Side-chain preferences of a nanobody designed against an FmdE domain

The target is a formylmethanofuran dehydrogenase subunit E (FmdE) domain-containing protein from an unclassified member of Candidatus Omnitrophota, and the sequence used may be a single domain of it. The site is mainly helical, bringing the amino-terminal helix together with helices and loops near the carboxyl terminus, and it mixes charged and hydrophobic side chains.

Target sequence: MDKKELLKAGIRFHGHLGPYLVLGLLAGGIALKKLNCKKHFGVKVKVYGATEKPKSCLIDGLQLSTGATFGKGNILKVPAKKIKIAVSNTMNNKKLEVSLKAGLVERLSAAKTHRDSEELALDLYKSEPSVLFKLT

Starting nanobody: EVQLVESGGGLVQPGGSLRLSCTASGMTFSRNIMGWYRQAPGNQRELAATILSAGLPLYADSVKGRFTISRDKNTVYLQMNSLKPEDTAVYYCHLKLIYLNFEEEEYWGQGTQVTVSS

Computed backbone of the complex, before any changes:
Amino acid sequence: MDKKELLKAGIRFHGHLGPYLVLGLLAGGIALKKLNCKKHFGVKVKVYGATEKPKSCLIDGLQLSTGATFGKGNILKVPAKKIKIAVSNTMNNKKLEVSLKAGLVERLSAAKTHRDSEELALDLYKSEPSVLFKLT
Amino acid sequence: EVQLVESGGGLVQPGGSLRLSCTASGMTFSRNIMGWYRQAPGNQRELAATILSAGLPLYADSVKGRFTISRDKNTVYLQMNSLKPEDTAVYYCHLKLIYLNFEEEEYWGQGTQVTVSS
């Protein structure tokens, strides 16, 4: 699924365009590529620190981009102070942690209108991952 | 036709400062992202700093705290402080126009040399 079609599917699934939806779409794609995971069944995801809105919208994005779903039991949410996404390749047990660049969450919370949030989301989706995420 | 005009490069001693500017012309009221990429000899072009349509600046780790990106409509500025020899590169202005339904167009400047040397 190309990047344009993934965004459309994300908006249709989630019901609107928002920054955390987009970050989930991006983070999952990067993690699968880095780990060479098979989408849907070759991946396990744990999402830390995203249990409340708007941060929990990250999970919708991650389900779409990784194919890990609550229904299949290969994505879990875990309470924590900060957002962290732990992705595992279930075929070879290689792992990757994806976190947001320092200060990004605070700057996202400064968006004051629904329209501002949609515009920011699109800008983020078009941004290079290297300025959004830290990979470990 | 879209054109990007860069200025502000040059030779500076370590610890010095330079201010780059880039003006986009030939385009109109599209949503856009502007920024600077840099390319040192033998390396791939890498993103140094970018500023989103909404004005949010984002930085590569290698320049965070030393470089400041800002914009005034179709002009983007990069204030480069505490320059190091490792910052020596050709700096390219980058413009990404964002259209409906995820469509985009990208444009690049000619590049301006920044040299940090004793």
């Amino acid at each position: 699924m190309d990047k344009k079609e993934l965004l459309k599917a994300g908006i249709r699934f989630h019901g609107h365009l928002g920054p955390y939806l987009v970050l989930g779409l991006l983070a999952g794609g990067i993690a699968l590529k880095k780990l060479n995971c098979k989408k849907h069944f070759g991946v396990k995801v744990k999402v830390y620190g995203a249990t409340e809105k708007p941060k929990s919208c990250l999970i919708d994005g991650l389900q779409l981009s990784t194919g890990a779903t609550f229904g299949k039991g290969n994505i879990l949410k875990v309470p924590a102070k900060k957002i962290k996404i732990a992705v595992s390749n279930t075929m070879n047990n290689k792992k990757l942690e994806v976190s947001l660049k320092a200060g990004l969450v605070e700057r996202l919370s400064a968006a004051k209108t629904h329209r501002d949030s949609e515009e920011l989301a699109l800008d983020l989706y078009k941004s290079e991952p290297s300025v959004l995420f830290k990979l470990t | 036709e879209v054109q990007l005009v860069e200025s502000g490069g040059g030779l500076v001693q370590p610890g010095g400062s330079l201010r780059l500017s880039c003006t986009a012309s030939g385009m109109t009221f599209s949503r856009n992202i502007m920024g600077w990429y840099r390319q040192a000899p033998g390396n791939q072009r890498e993103l140094a700093a970018t500023i989103l349509s909404a004005g949010l600046p984002l930085y590569a780790d290698s320049v965070k705290g030393r470089f400041t990106i800002s914009r005034d409509k179709n002009t983007v500025y990069l204030q480069m402080n505490s320059l190091k020899p490792e910052d020596t590169a050709v700096y390219y202005c980058h413009l990404k126009l964002i259209y409906l339904n995820f469509e985009e167009e990208e444009y690049w400047g000619q590049g301006t040399q920044v040299t940090v040397s004793s």

Residues are numbered sequentially along each chain, not by an antibody scheme. All structures and binding outcomes here come from computational prediction, not measurement. Each mutant is made from, and compared with, the best nanobody so far, called the incumbent.

The first mutant combines I33L and E104R. I33, in CDR1, rests against target D123, while E104, in CDR3, forms a salt bridge with target K126. Following these mutations, the complex shows severely impaired predicted binding, and no reliable pose emerges. An arginine facing a lysine would turn attraction into repulsion, although the reshaped side chain at 33 may also contribute.

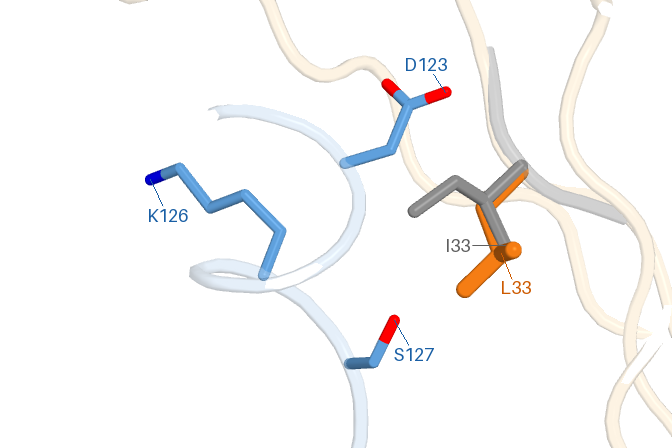
I33L overlaid on the earlier pose near target D123, K126 and S127, with the old side chain gray, the new one orange and target residues blue. In every panel, a dashed line is a polar contact in that particular model; a bond that most other predictions lack is treated as absent in the text.

L56W and K96E alter a CDR2 leucine that lies against target R107 and a CDR3 lysine that hydrogen-bonds to the backbone of target K126. The expectation from the model is that the pair greatly weakens binding. The nanobody cannot be placed with confidence. Glutamate cannot donate the lysine's hydrogen bond, and tryptophan may be too bulky, but the two effects are not separable.

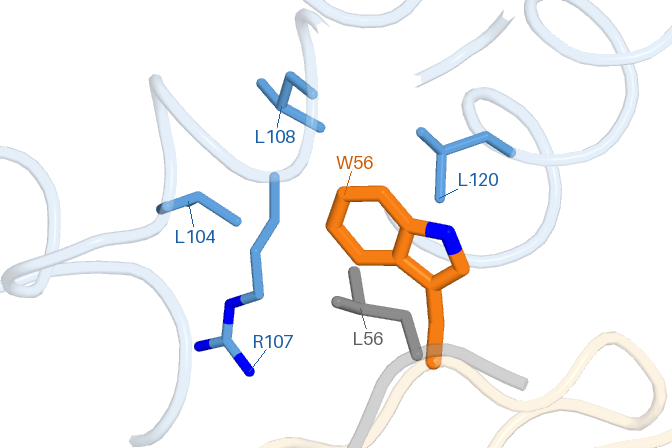
L56W overlaid on the earlier pose among target L104, R107, L108 and L120.

P57D and N101E replace a CDR2 proline that grazes target R107 and a CDR3 asparagine that grazes target K4. Their predicted effect on binding is essentially neutral, and the incumbent stays. D57 forms a salt bridge with R107, and E101 lies against target L122 while its backbone bonds to target K126. However, binder R31 loses its hydrogen bond to the backbone of target E119, and binder F102 its backbone bond to K126, so gains and losses may cancel.

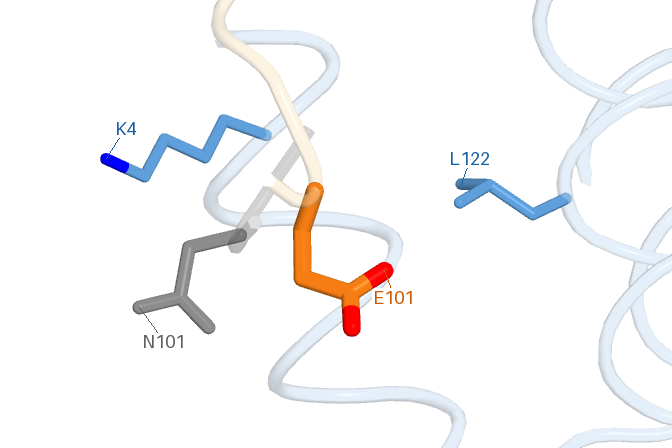
N101E with target K4 and L122.

P57Q and N101D revisit the same positions, at the fringes of target R107 and K4. Introduced into the incumbent, they produce no net change in predicted binding and are not retained. Q57 bonds to R107 and D101 to K4, each through its own backbone. Additional hydrogen bonds at these edges seem to be worth little, perhaps because water competes for them.

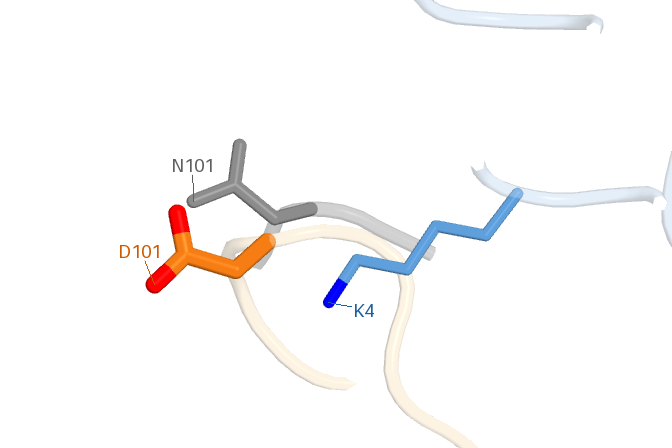
N101D with target K4.

I33N and L58I change the isoleucine resting on target D123 and a CDR2 leucine in contact with target V131. Following this pair, modelled binding is heavily impaired, with no dependable pose. Asparagine gives up hydrophobic surface, and isoleucine moves a branch closer to the backbone. Either could spoil a close fit.

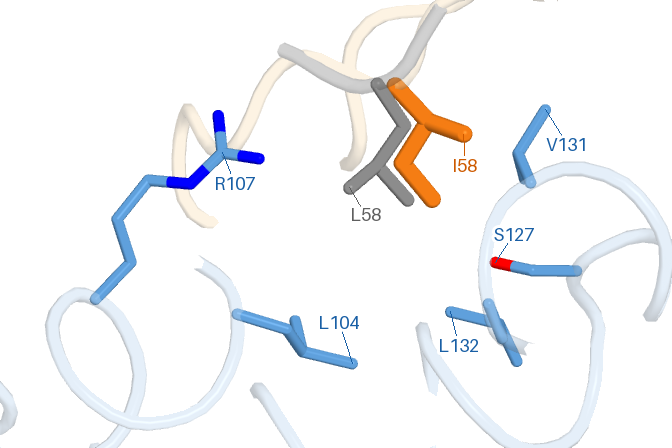
L58I overlaid on the earlier pose near target L104, R107, V131 and L132.

I33M is next paired with L52V. Both original residues touch target D123, and L52, in CDR2, also reaches target L124. The prediction is that the pair sharply weakens binding, and the arrangement of the complex is left uncertain. Both replacements are hydrophobic, which suggests that greasiness alone is insufficient: valine may be too short, or methionine too long and flexible.

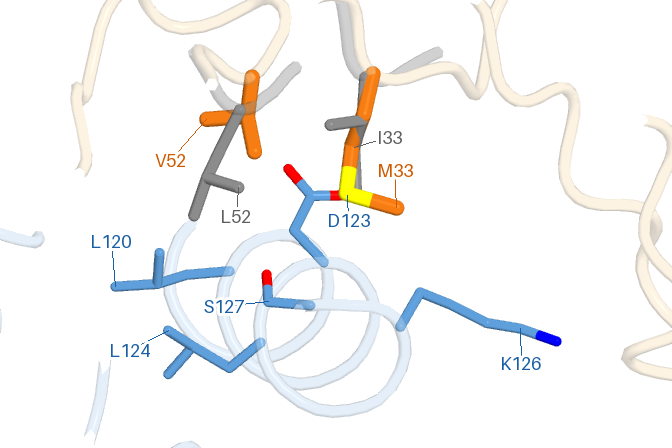
L52V and I33M overlaid on the earlier pose near target L120, D123, L124 and K126.

R31H changes a CDR1 arginine that forms salt bridges with target E119 and D123, lies against E119 and hydrogen-bonds to its backbone. The predicted effect on binding is favorable, and this mutant becomes the incumbent. H31 still lies against E119 and hydrogen-bonds to D123, while binder F102 gains contact with target K8 and I11. The salt bridges are evidently dispensable in the model. A compact ring may let the nanobody settle so that CDR3 meets the amino-terminal helix more fully.

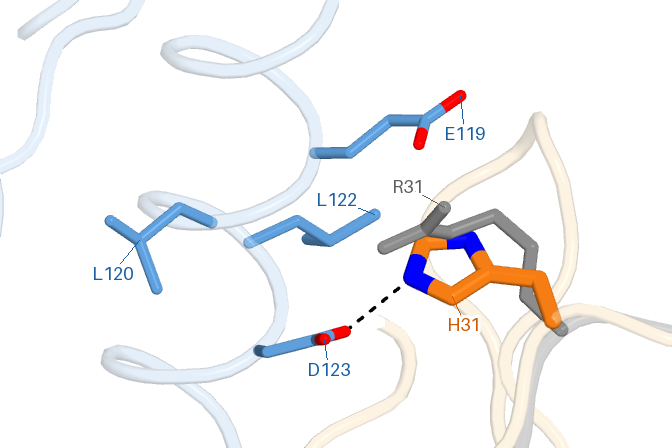
R31H with target E119, L120, L122 and D123.

T50N alters a CDR2 threonine that only brushes target V131. Introduced into the incumbent, it produces a loss in predicted binding. N50 is equally marginal, and binder L58 gains contact with target L132, but binder F102 loses target K8 and I11. These are the contacts that appeared with R31H, which supports the inference that they matter and that distant changes can disturb them.

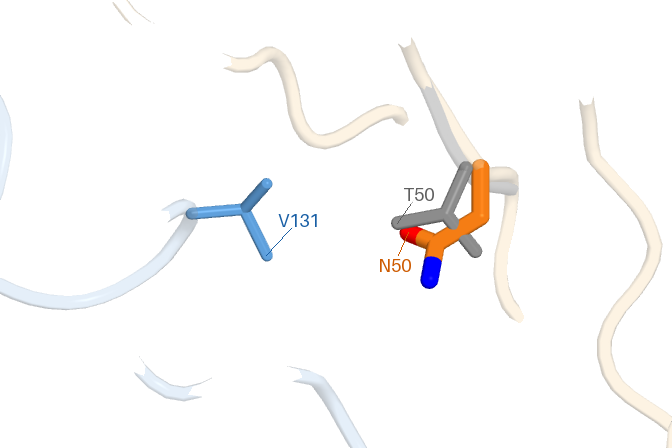
T50N with target V131.

F102Y and E103D are neighbors in CDR3. F102 sits against target L7, K8, I11 and L122, with its backbone bonded to target K126, and E103 forms a salt bridge with target K4. Following these mutations, the complex shows improved predicted binding, and both are carried forward. Y102 keeps the phenylalanine's contacts and adds K4, while D103 preserves the salt bridge. Tyrosine plausibly suits a patch where hydrophobic residues meet lysines, although the shorter acid could equally be responsible.

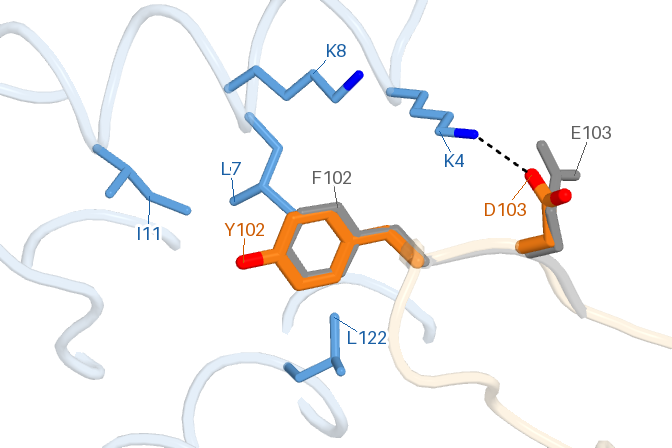
F102Y and E103D with target K4, L7, K8, I11 and L122.

I33T and K96N replace the isoleucine against target D123 and the lysine bonded to the backbone of target K126. The model indicates that they greatly weaken binding. T33 still touches D123, but N96 scarcely reaches K126. Binder H31 also loses contact with target L122, and binder K64 its hydrogen bond to the backbone of target A102. Asparagine is probably too short to stand in for lysine, though threonine may share the blame.

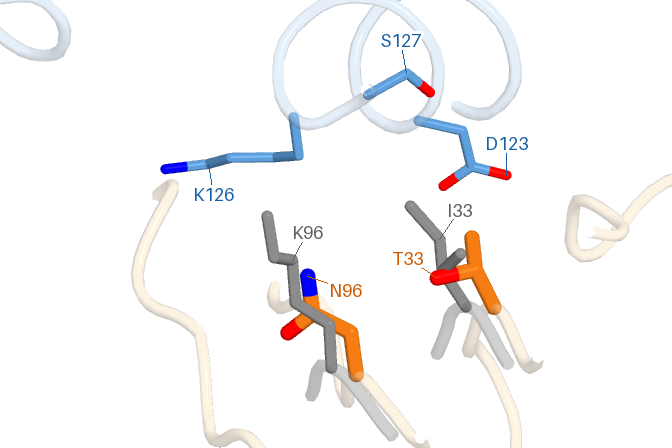
I33T and K96N with target D123, K126 and S127.

K96W removes the same lysine, and the accompanying Y102F strips the hydroxyl from the ring lying across target K4, L7, K8, I11 and L122. The predicted effect on binding is strongly unfavorable, and no trustworthy pose is obtained. Because phenylalanine served at 102 in earlier incumbents, the likelier cause is tryptophan, whose rigid bulk is a poor substitute for a slender, flexible hydrogen-bond donor.

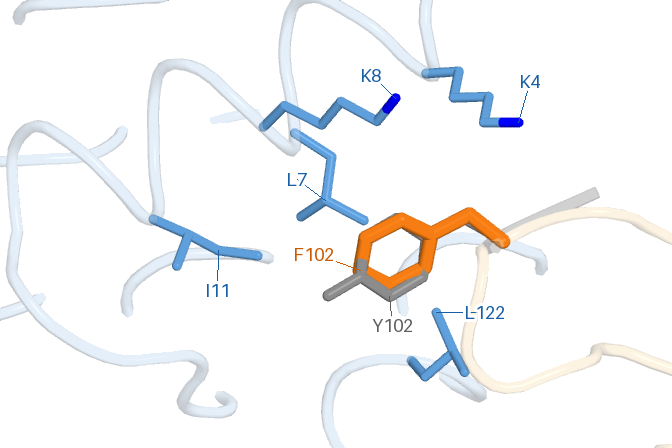
Y102F with target K4, L7, K8, I11 and L122.

S53V and L56S both fall in CDR2, where the backbone of S53 bonds to target D123 and L56 lies against target R107. Introduced into the incumbent, they produce a large loss in predicted binding, leaving the pose unresolved. Valine could crowd the approach to D123, while serine offers little surface to the long arginine side chain.

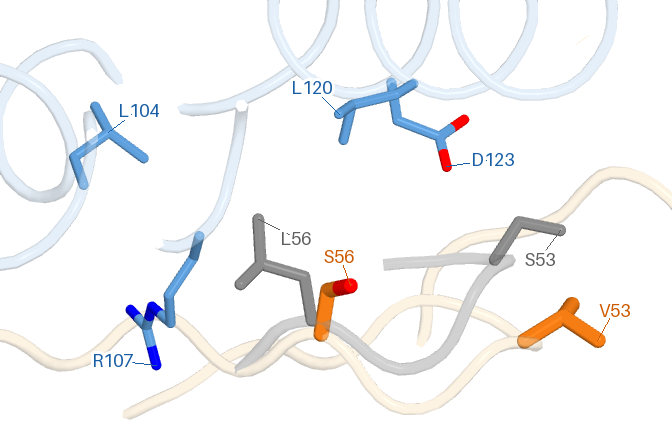
S53V and L56S overlaid on the earlier pose near target L104, R107, L120 and D123.

S53L and L56I test other replacements at the same contacts with target D123 and R107. Following these mutations, the complex shows impaired predicted binding, though less severely than with the preceding pair. L53 retains the backbone bond, and I56 touches both R107 and target L120. The contacts do not explain the loss, but a hydrophobic side chain at 53 may be poorly suited to the neighboring carboxylate.

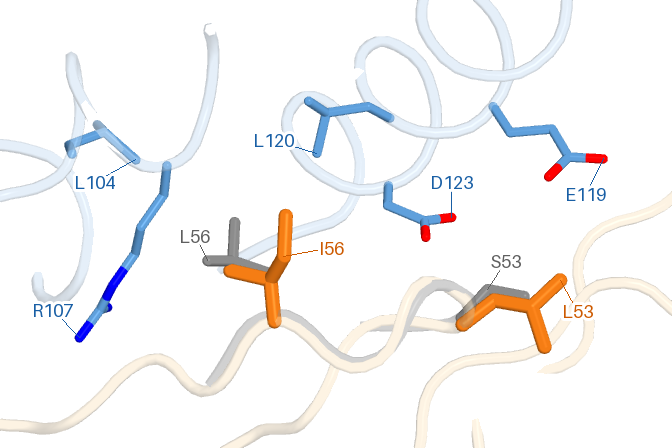
L56I and S53L with target R107, L120 and D123.

E104D shortens the CDR3 glutamate that lies along target K126 and forms a salt bridge with it. The prediction is that this weakens binding. D104 keeps both interactions, and binder H31 gains contact with target D123. However, binder N101 loses its backbone bond to target K4, and binder Y102 loses target L7 and K8. The shorter acid may hold its salt bridge only by drawing CDR3 away from the amino-terminal helix.

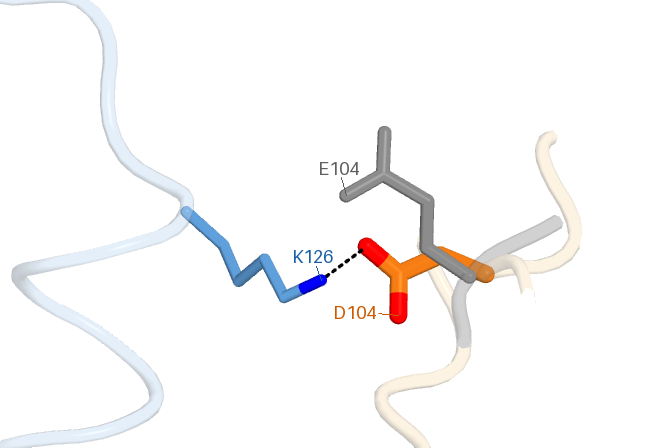
E104D with target K126.

A54N and L100E change a CDR2 alanine that just brushes target D123 and a CDR3 leucine with no persistent target contact. The predicted effect on binding is favorable, and both enter the incumbent. N54 only grazes target L120 and D123, E100 makes no lasting contact, and binder K64 loses its bond to the backbone of target A102. The contacts offer no explanation for the gain, and neither mutation can be credited alone.

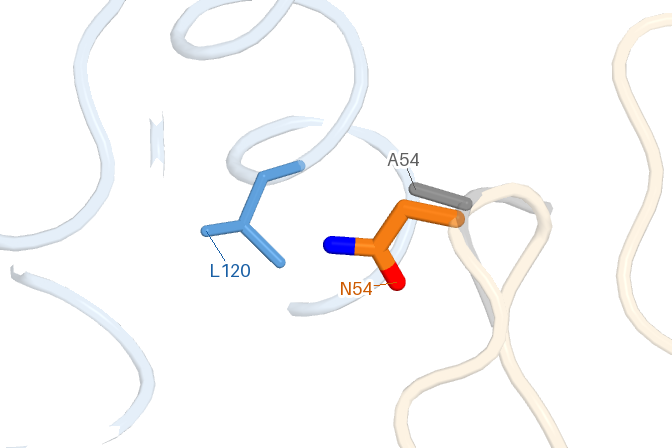
A54N with target L120.

I33D places an acid where isoleucine now touches both target D123 and K126. Introduced into the incumbent, it produces a steep loss in predicted binding, with no credible pose. This single mutation isolates position 33. Aspartate removes hydrophobic surface and brings negative charge toward D123, costs that the nearby lysine apparently cannot offset.

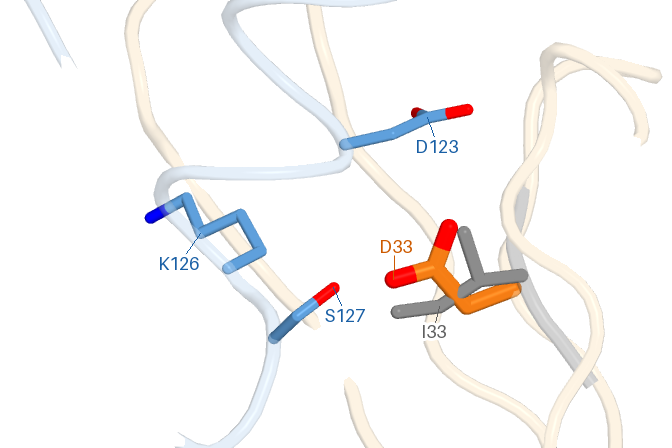
I33D overlaid on the earlier pose near target D123, K126 and S127.

N54D and N101Q replace the asparagine at the margin of target L120 and D123 and the one whose backbone bonds to target K4. Following this pair, modelled binding is severely impaired. D54 gains a salt bridge with target R107 but sits close to the like-charged D123. Q101 moves against target L17 and L122, and binder Y102 loses its own contact with L122. Charge repulsion and displacement of the tyrosine are both plausible causes.

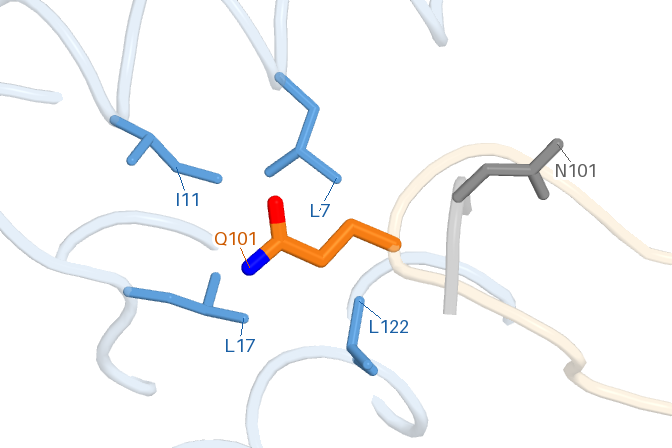
N101Q with target L7, I11, L17 and L122, the old binder overlaid on the new pose.

L56I and Y99L alter the leucine against target R107 and a CDR3 tyrosine with no stable target contact. The model suggests that they leave binding about unchanged, so the incumbent stays. I56 maintains the contact with R107, binder P57 joins it, and L99 remains uninvolved. This tolerance points to S53L as the likelier liability in the earlier pairing with L56I, although the backgrounds differ.

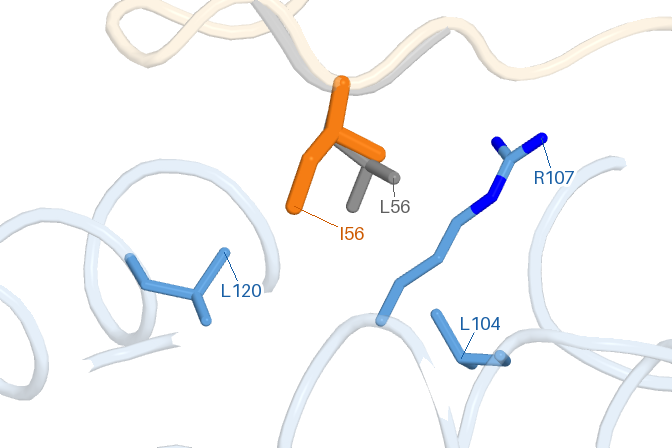
L56I with target L104, R107 and L120.

The best design overall carries R31H, A54N, L100E, F102Y and E103D. Its predicted binding is far better than that of the starting nanobody, and its interface is modelled with confidence.

Final nanobody: EVQLVESGGGLVQPGGSLRLSCTASGMTFSHNIMGWYRQAPGNQRELAATILSNGLPLYADSVKGRFTISRDKNTVYLQMNSLKPEDTAVYYCHLKLIYENYDEEEYWGQGTQVTVSS

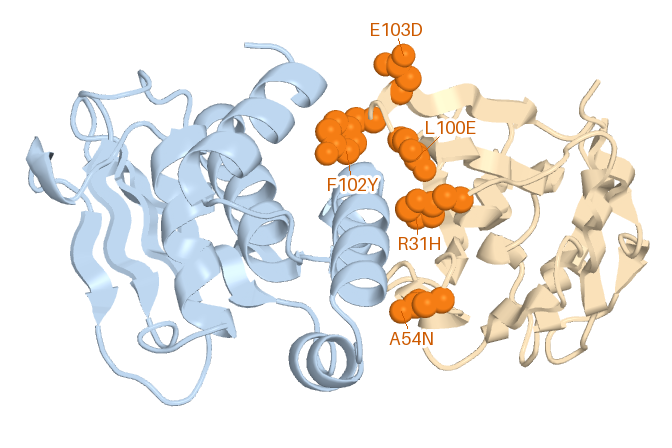
The final complex, with the target pale blue, the binder pale orange and the side chains that differ from the start as orange spheres.

The predictions favor a binder that closely surrounds target D123 and K126. At D123, they prefer histidine to arginine at binder position 31, along with isoleucine at 33, leucine at 52 and a small hydrogen-bonding serine at 53. At K126, they favor lysine at 96 to reach the backbone, the hydrophobic I98 alongside, and the full length of glutamate at 104. Every mutant altering 33 or 96 has much weaker predicted binding, though only I33D is tested alone.

On the amino-terminal helix, the predictions favor an aromatic ring at binder 102 spanning target L7, K8 and I11, best as tyrosine with aspartate at 103 pairing with target K4. A branched hydrophobic residue at binder 56 suits target R107. On the other flank, binder L47 and L58 cover target V131, Y37 bonds to target E128 and D61 pairs with target K101, although the framework contacts are untested.

The predictions argue against acids at binder 33 and probably 54, both near target D123, and probably against hydrophobic residues at 53 or a positive charge at 104. Above all, they discourage changes that loosen the ring at 102, even where a salt bridge is kept or gained.